# Substitutions in a minibinder against phosphotransacetylase

The target is phosphotransacetylase from Propionibacteriales, possibly a single domain of it.

Target sequence: MRGDPLCPRCHGKLRSPSVWEASWTCPVHGRVEPLWPFAQPSTEFITWLADEIQLPAWLPWPLPHGWVLTGAGYAGRDPKSARASVVACSGPNPLGGAGELMLVAEDMGVGVGAGYAALPGPDPGESIGRGGPQAKVEAAGRLTPLWVVPGPDDRAIYVGEAEGHWLWLVFYPETAGALLLDLLQLADMRGLGHEIELLPYGALTPRMYEP

Starting binder sequence: GLLRRFDDLDDDDLEELGLIAFLARQLLRALKRLIRDSDDDDDAEEEAEEMIEKMEEILKRRFKDDEEMLEAIEELFEEIREELRELMKEKRRR

Structure prediction before any mutation:
Amino acid sequence: MRGDPLCPRCHGKLRSPSVWEASWTCPVHGRVEPLWPFAQPSTEFITWLADEIQLPAWLPWPLPHGWVLTGAGYAGRDPKSARASVVACSGPNPLGGAGELMLVAEDMGVGVGAGYAALPGPDPGESIGRGGPQAKVEAAGRLTPLWVVPGPDDRAIYVGEAEGHWLWLVFYPETAGALLLDLLQLADMRGLGHEIELLPYGALTPRMYEP
Amino acid sequence: GLLRRFDDLDDDDLEELGLIAFLARQLLRALKRLIRDSDDDDDAEEEAEEMIEKMEEILKRRFKDDEEMLEAIEELFEEIREELRELMKEKRRR
Repeated sequence: MRGDPLCPRCHGKLRSPSVWEASWTCPVHGRVEPLWPFAQPSTEFITWLADEIQLPAWLPWPLPHGWVLTGAGYAGRDPKSARASVVACSGPNPLGGAGELMLVAEDMGVGVGAGYAALPGPDPGESIGRGGPQAKVEAAGRLTPLWVVPGPDDRAIYVGEAEGHWLWLVFYPETAGALLLDLLQLADMRGLGHEIELLPYGALTPRMYEP
Repeated sequence: GLLRRFDDLDDDDLEELGLIAFLARQLLRALKRLIRDSDDDDDAEEEAEEMIEKMEEILKRRFKDDEEMLEAIEELFEEIREELRELMKEKRRR
């Protein structure tokens, strides 16, 4: 049985579609794309998601030493019509202890990344992109600038744009953002091919269910 | 639109010192939280020093051939260590 989807912006329960309302709805945020519970990742699940989804699903590749995938999912009625993808990974924090990274690719208006940032709207706002960026990554071989987004003090949040979609990186705790001091290379899961068989997995992240 | 604005940025618009300064502020916030929440001041100070040393080592390695950057990094980390000393002094006074 599949779990119930959540609001991408607040992780609250959704009302399912009916004859009167074709969209999933959040009591607070109105019509939303349903964010489905993260599946325990496996080669079979990642292969299926990569084959079905029509937007990027970013992950660090090669993974930093000791890092593993701890979840993957999407927002939308089904994977072929999904408007957001989410990948979770965890491993050694460069500054000590454990670190976690959530990677979100999404269309405007979906709000998965904005939810992690606790923003009042579903998008990062117009001031993002003003002035110089604070970091960069390499997304599918292209240098991609990132801007810091303010958010809760237990995380560091960056946003940019890659392949026509918002690209969000959410680090827990904020010191895990030190990974960005070395150029972080992101691959699109859809292009990994047989390398999907090499992906290491860890315990499922709670980050979908906890703000 | 907004996505086109992001596509127009190039690497020359990126500032290394901006990221370093931002991460240093995040490090300081993490240190304050660590010290505030600790029941053992000596263990907290040791953990804080380890975090500082790790970040400094990463930066010195990355900029090993850039004398001006190395001097800036050393000055920054002297300031961070001074802030840690003040935090520990305040914690132990209570």

Every structure and effect described here comes from computing and comparing predicted complexes, and none is measured.

## Step 1: D13T+Q26R+L27F

In the binder's first helix, Q26 rests against target E174, L27 grazes target L95 and T175, and D13 makes no lasting contact. If the binder takes on these substitutions, its predicted engagement with the target is impaired, so the starting sequence remains the working design.

R26 forms a salt bridge with target E174 and a hydrogen bond with Y158, while F27 spreads over target L95 and the helix beginning at E174. However, the binder shifts, and its L19, F22 and L23 lose target L181, Y158 and A178, respectively. The larger side chains may gain their contacts at the expense of existing packing.

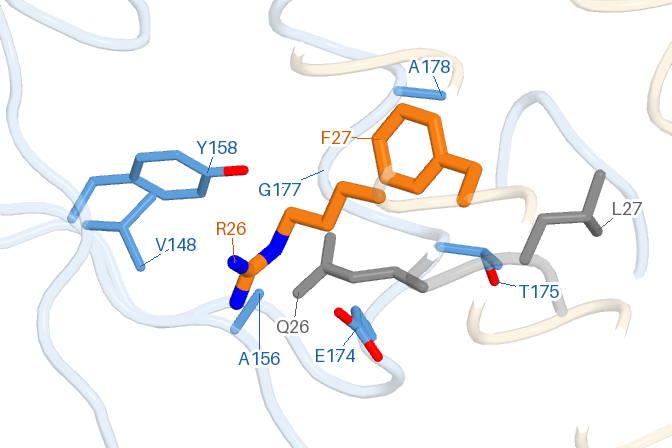
L27F and Q26R, with old side chains in gray and new ones in orange, beside target residues in blue, including Y158, E174 and T175. Dashes in these pictures mark polar contacts in a single prediction; a bond that most other predictions lack is treated as absent in the text.

## Step 2: R33H

Binder R33, in the first helix, pairs with target E174 and donates a hydrogen bond to the backbone of target D153. R33H is predicted to weaken binding and is set aside.

H33 has no stable partner on the target. Shorter than arginine and mostly uncharged, histidine probably lacks both the reach and the charge for this acidic patch.

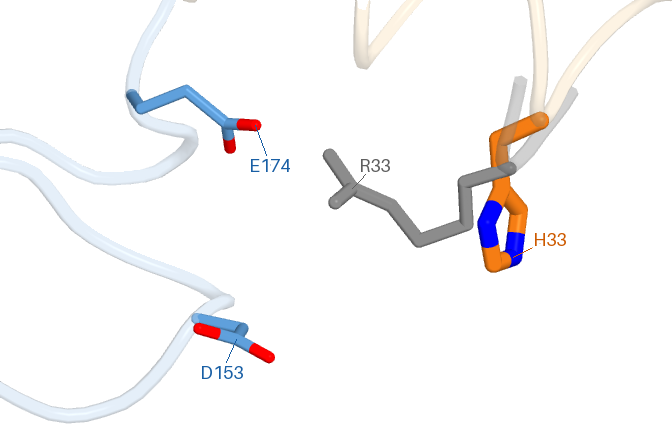
R33H with target D153 and E174.

## Step 3: I58M+L59H+R62W

These second-helix residues converge on target L181: I58 and L59 lie against it, and R62 hydrogen-bonds to its backbone. With all three replaced, the binder is expected to bind far less readily, and the working design stands.

The binder cannot be placed reliably, so its new contacts are unknown. Polar histidine may suit the surroundings of a leucine poorly, but its effect cannot be separated from the others.

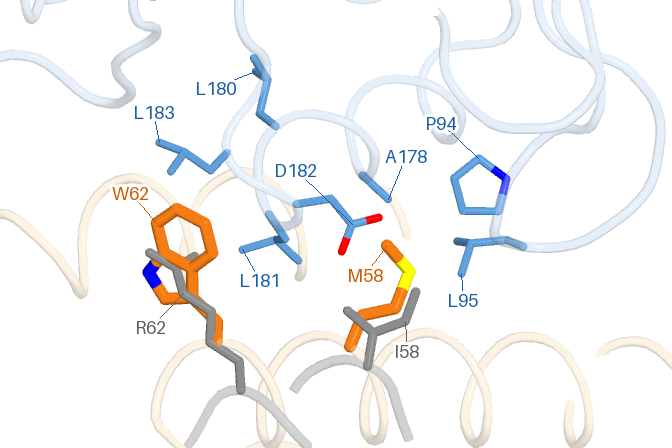
I58M and R62W near target P94, L95, L181 and D182.

## Step 4: Q26N

Binder Q26, in the first helix, lies against target E174. If the binder takes on Q26N, its engagement is predicted to be enhanced, and this variant becomes the working design.

N26 still touches E174, while binder L19 loses target Q134, so the contacts do not explain the gain. Asparagine keeps the amide on a shorter, less flexible side chain, which may be easier to accommodate here.

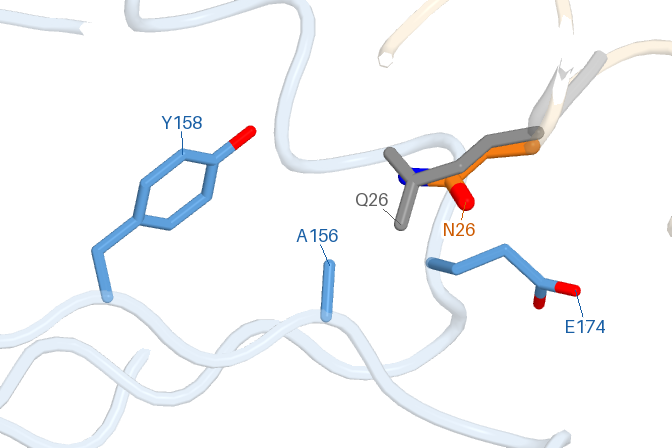
Q26N with target A156, Y158 and E174.

## Step 5: A30I+K54L+I58F

First-helix A30 only brushes target E174 and T175, while second-helix K54 and I58 meet target L95 and L181, respectively. Together the substitutions greatly weaken modelled binding and are dropped.

I30 presses against E174 and T175, but L54 scarcely reaches L95. F58 lies on target P94 and L95 instead of L181, which binder L59 also loses. New salt bridges form elsewhere, yet apparently do not make up for the disturbed nonpolar packing.

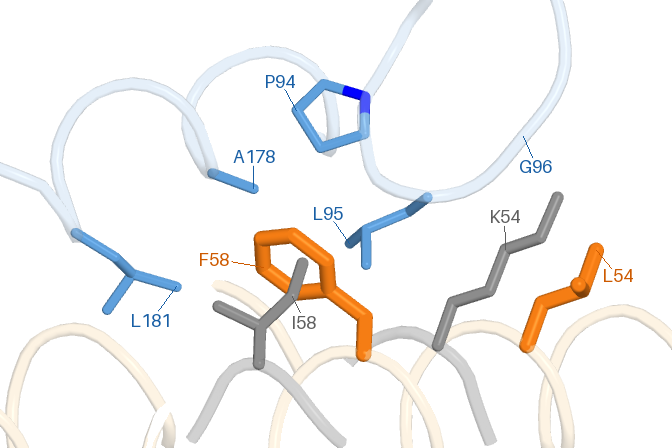
I58F and K54L near target P94, L95, G96 and L181.

## Step 6: K54R

Binder K54 lies along L95 in a target loop. Carrying K54R, the binder is expected to bind about as before, and the working design keeps lysine.

R54 retains L95 and extends to target G96. Both side chains are long, flexible and positive, which may explain why they serve about equally well.

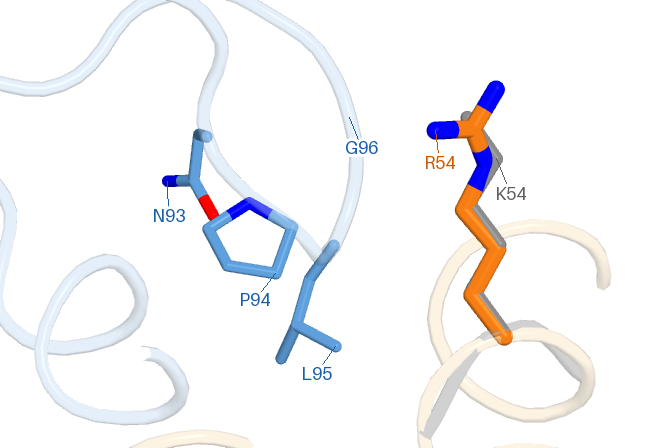
K54R beside target N93, P94, L95 and G96.

## Step 7: I58W

Binder I58, in the second helix, sits against target L181. With tryptophan in its place, predicted engagement is severely impaired, so isoleucine stays.

W58 touches target P94, A178 and D182 but leaves L181. Phenylalanine also leaves L181 in step 5, which suggests that an aromatic ring does not fit the space isoleucine fills. Touching more of the target need not mean fitting it better.

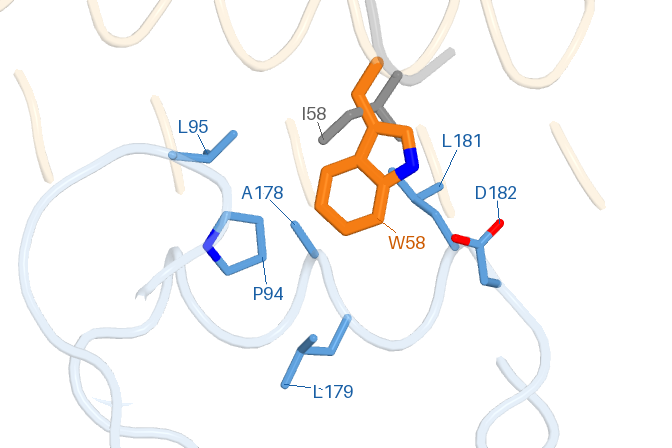
I58W among target P94, A178, L181 and D182.

## Step 8: I20L+M55Q+R62I

First-helix I20 skims target L181. In the second helix, M55 contacts target L95 and R62 hydrogen-bonds to the L181 backbone. This combination is computed to weaken binding sharply and is not kept.

No dependable arrangement of the complex emerges. Isoleucine has no side-chain donor to replace that of arginine, and glutamine brings a polar group to a nonpolar contact, so either could contribute.

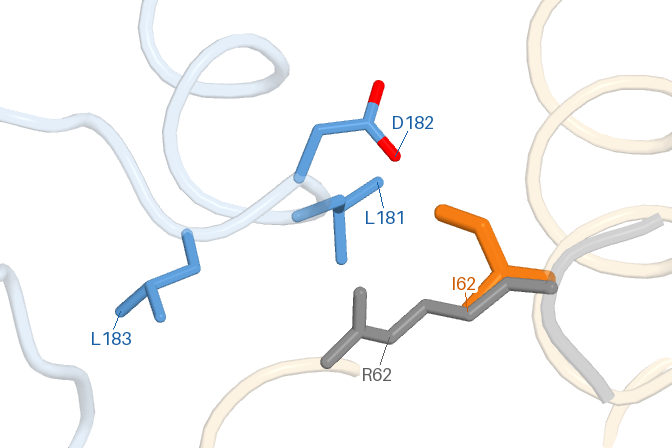
R62I with target L181, D182 and L183.

## Step 9: F22R+A30I+R62H

Binder F22, in the first helix, covers the target's strand residues V148 and Y158. Binder A30 lies at the fringe of target E174 and T175, and R62 bonds to the target L181 backbone. So altered, the binder is predicted to bind much less readily, and the working design is unchanged.

R22 keeps V148 and hydrogen-bonds to the target Q134 backbone, but gives up Y158. I30 meets target P173, E174 and T175, and H62 touches L181 without the hydrogen bond. That missing bond, a charge beside nonpolar V148 and crowding at position 30 are all plausible causes.

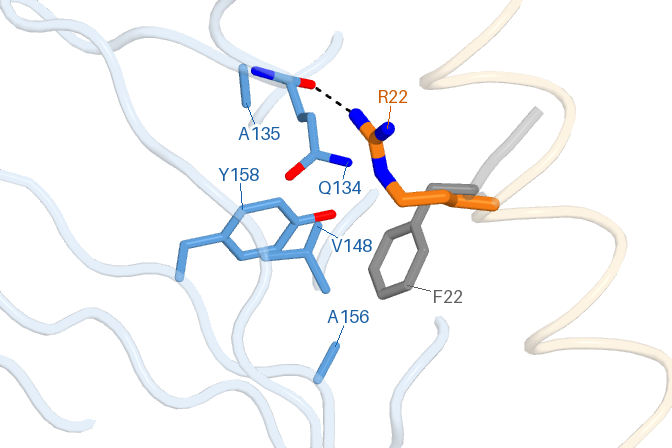
F22R near target Q134, V148 and Y158.

## Step 10: E15F+K54R+R62K

First-helix E15 makes only glancing contact with target P133, Q134 and K136. Binder K54 rests on target L95, and R62 bonds to the target L181 backbone. If the binder takes on this set, its predicted engagement is enhanced, and all three substitutions enter the working design.

F15 lies across target P133, Q134, A135 and K136. R54 adds target G96, and K62 keeps the backbone hydrogen bond while also leaning on L181, although binder L19 loses target L180. Since K54R alone changes little, the gain plausibly comes from the ring covering the strand, the lysine's fit, or both.

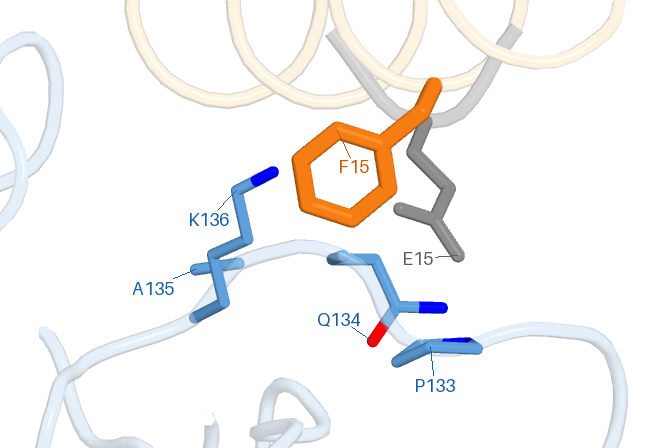
E15F with target P133, Q134, A135 and K136.

## Step 11: E16D+R29Q+A44V

First-helix R29 touches target D153, hydrogen-bonds to its backbone and forms a salt bridge with target E174. Binder E16 and A44, in the first and second helices, have no persistent contacts. The substitutions leave predicted binding about as it is and are not adopted.

Q29 preserves the D153 contacts and replaces the salt bridge with a hydrogen bond to E174. Donating hydrogen bonds may therefore matter more here than charge.

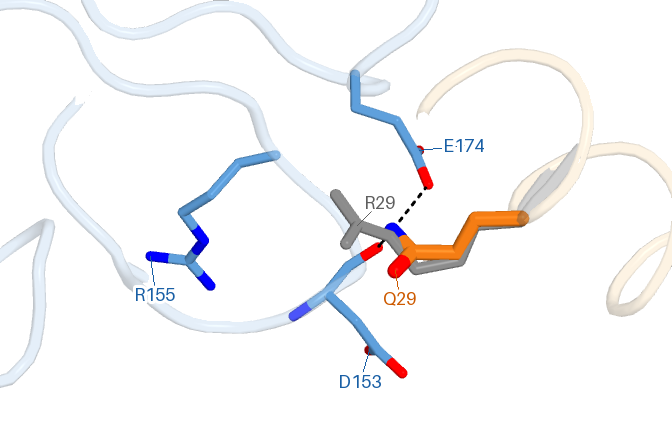
R29Q with target D153, R155 and E174.

## Step 12: F15W+L27P+A30V

In the first helix, F15 spans target P133 through K136, while L27 lightly touches target L95 and T175, and A30 skirts target E174 and T175. With these replacements, the binder is expected to bind far less readily, and none is retained.

W15 holds only A135 and K136, P27 loses touch with the target, and V30 meets E174. Proline lacks the backbone NH that a helix needs, so distortion is a reasonable suspect, though the other substitutions may share responsibility.

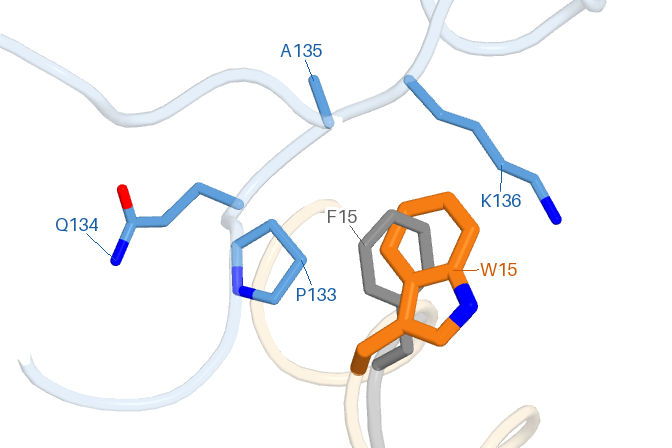
F15W with target P133, Q134, A135 and K136.

## Step 13: R29K+M51S+R54H

Binder R29 links target D153 and E174. In the second helix, M51 grazes target L95 and T175, and R54 lies over target L95 and G96. If the binder takes on these substitutions, its modelled engagement is greatly impaired, so the working design stands.

K29 loses D153 and hardly reaches E174, and S51 has no regular contact. H54 keeps L95 and hydrogen-bonds to the target P94 backbone, while binder L19 loses target L181. The contrast with Q29 points toward the lost D153 hydrogen bond, but does not isolate it.

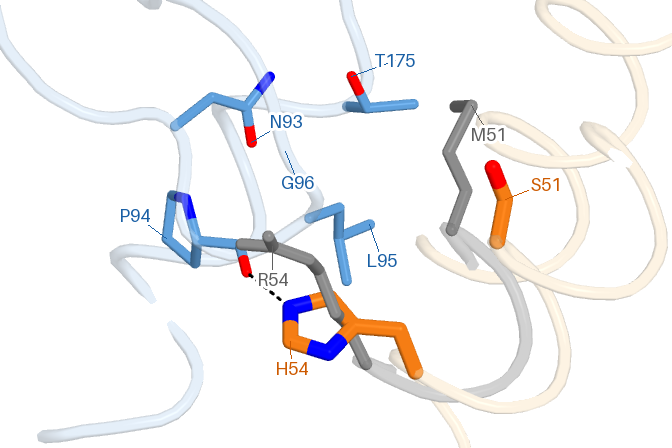
R54H and M51S near target P94, L95, G96 and T175.

## Step 14: R54W

Binder R54 runs along target L95 and G96. R54W is predicted to weaken binding substantially, and arginine is retained.

W54 touches only L95. Losing G96 is unlikely to be the whole reason, because lysine does about as well as arginine without it. More probably, this site favors a flexible, positive side chain over a bulky neutral ring.

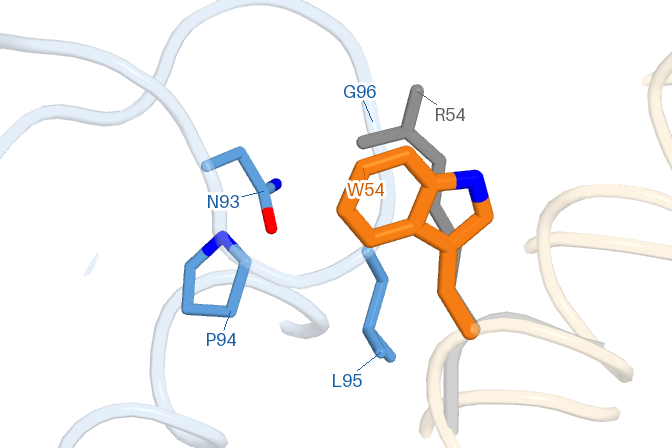
R54W beside target N93, P94, L95 and G96.

## Step 15: D7A+I20V+F22V

Binder D7 lies in a loop without sustained target contact. In the first helix, I20 just reaches target L181, and F22 covers target V148 and Y158. Bearing these substitutions, the binder is expected to bind much as before, and they are not carried forward.

Neither A7 nor V20 holds a contact, while V22 keeps V148 and exchanges Y158 for target Q134. A smaller nonpolar residue thus appears tolerable at position 22, at least in this combination.

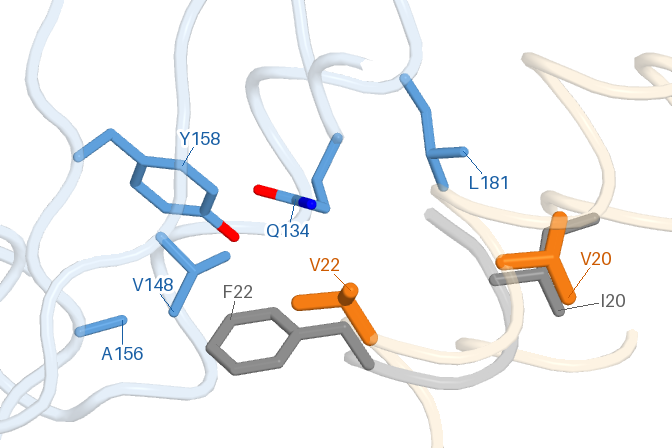
F22V and I20V near target Q134, V148, Y158 and L181.

## The final design: E15F+Q26N+K54R+R62K

The best design combines steps 4 and 10. It is predicted to bind better than the starting binder, with a confidently modelled interface.

Final sequence: GLLRRFDDLDDDDLFELGLIAFLARNLLRALKRLIRDSDDDDDAEEEAEEMIERMEEILKRKFKDDEEMLEAIEELFEEIREELRELMKEKRRR

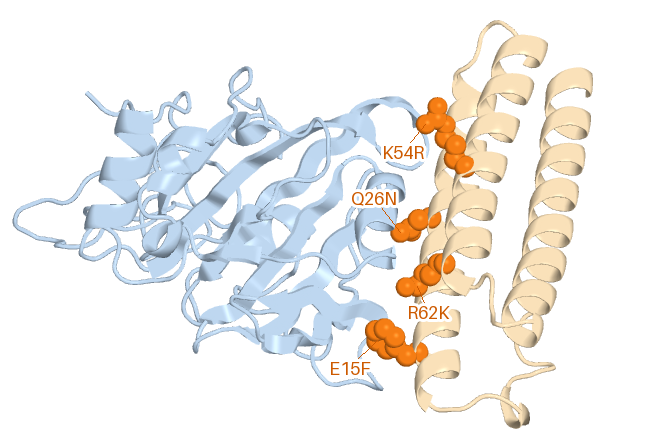
The whole final complex, with the target in pale blue, the binder in pale orange and the side chains of E15F+Q26N+K54R+R62K as orange spheres.

## What this target wants from a binder

Along the binder's first helix, the predictions favor a nonpolar face followed by a polar one. F15 covers target P133 through K136, L19 and L23 meet target L181, and phenylalanine or valine at 22 rests on target V148. At the target's acidic D153 and E174, the preference is for a compact asparagine at 26, a hydrogen-bond donor such as arginine or glutamine at 29, and arginine at 33.

Along the second helix, they favor aliphatic I58 and L59 against target L181, with lysine or arginine at 62 reaching its backbone. Target L95 is met by M55 and by lysine or arginine at 54.

The clearest things to avoid are histidine at 33 and tryptophan at 54 or 58, each of which lowers predicted binding on its own. Proline at 27, larger branched residues at 30, arginine at 22, lysine at 29 and loss of the hydrogen bond from 62 are also suspect, although they appear only in combinations. New contacts gained at the cost of packing around target L181 repeatedly accompany weaker predicted binding.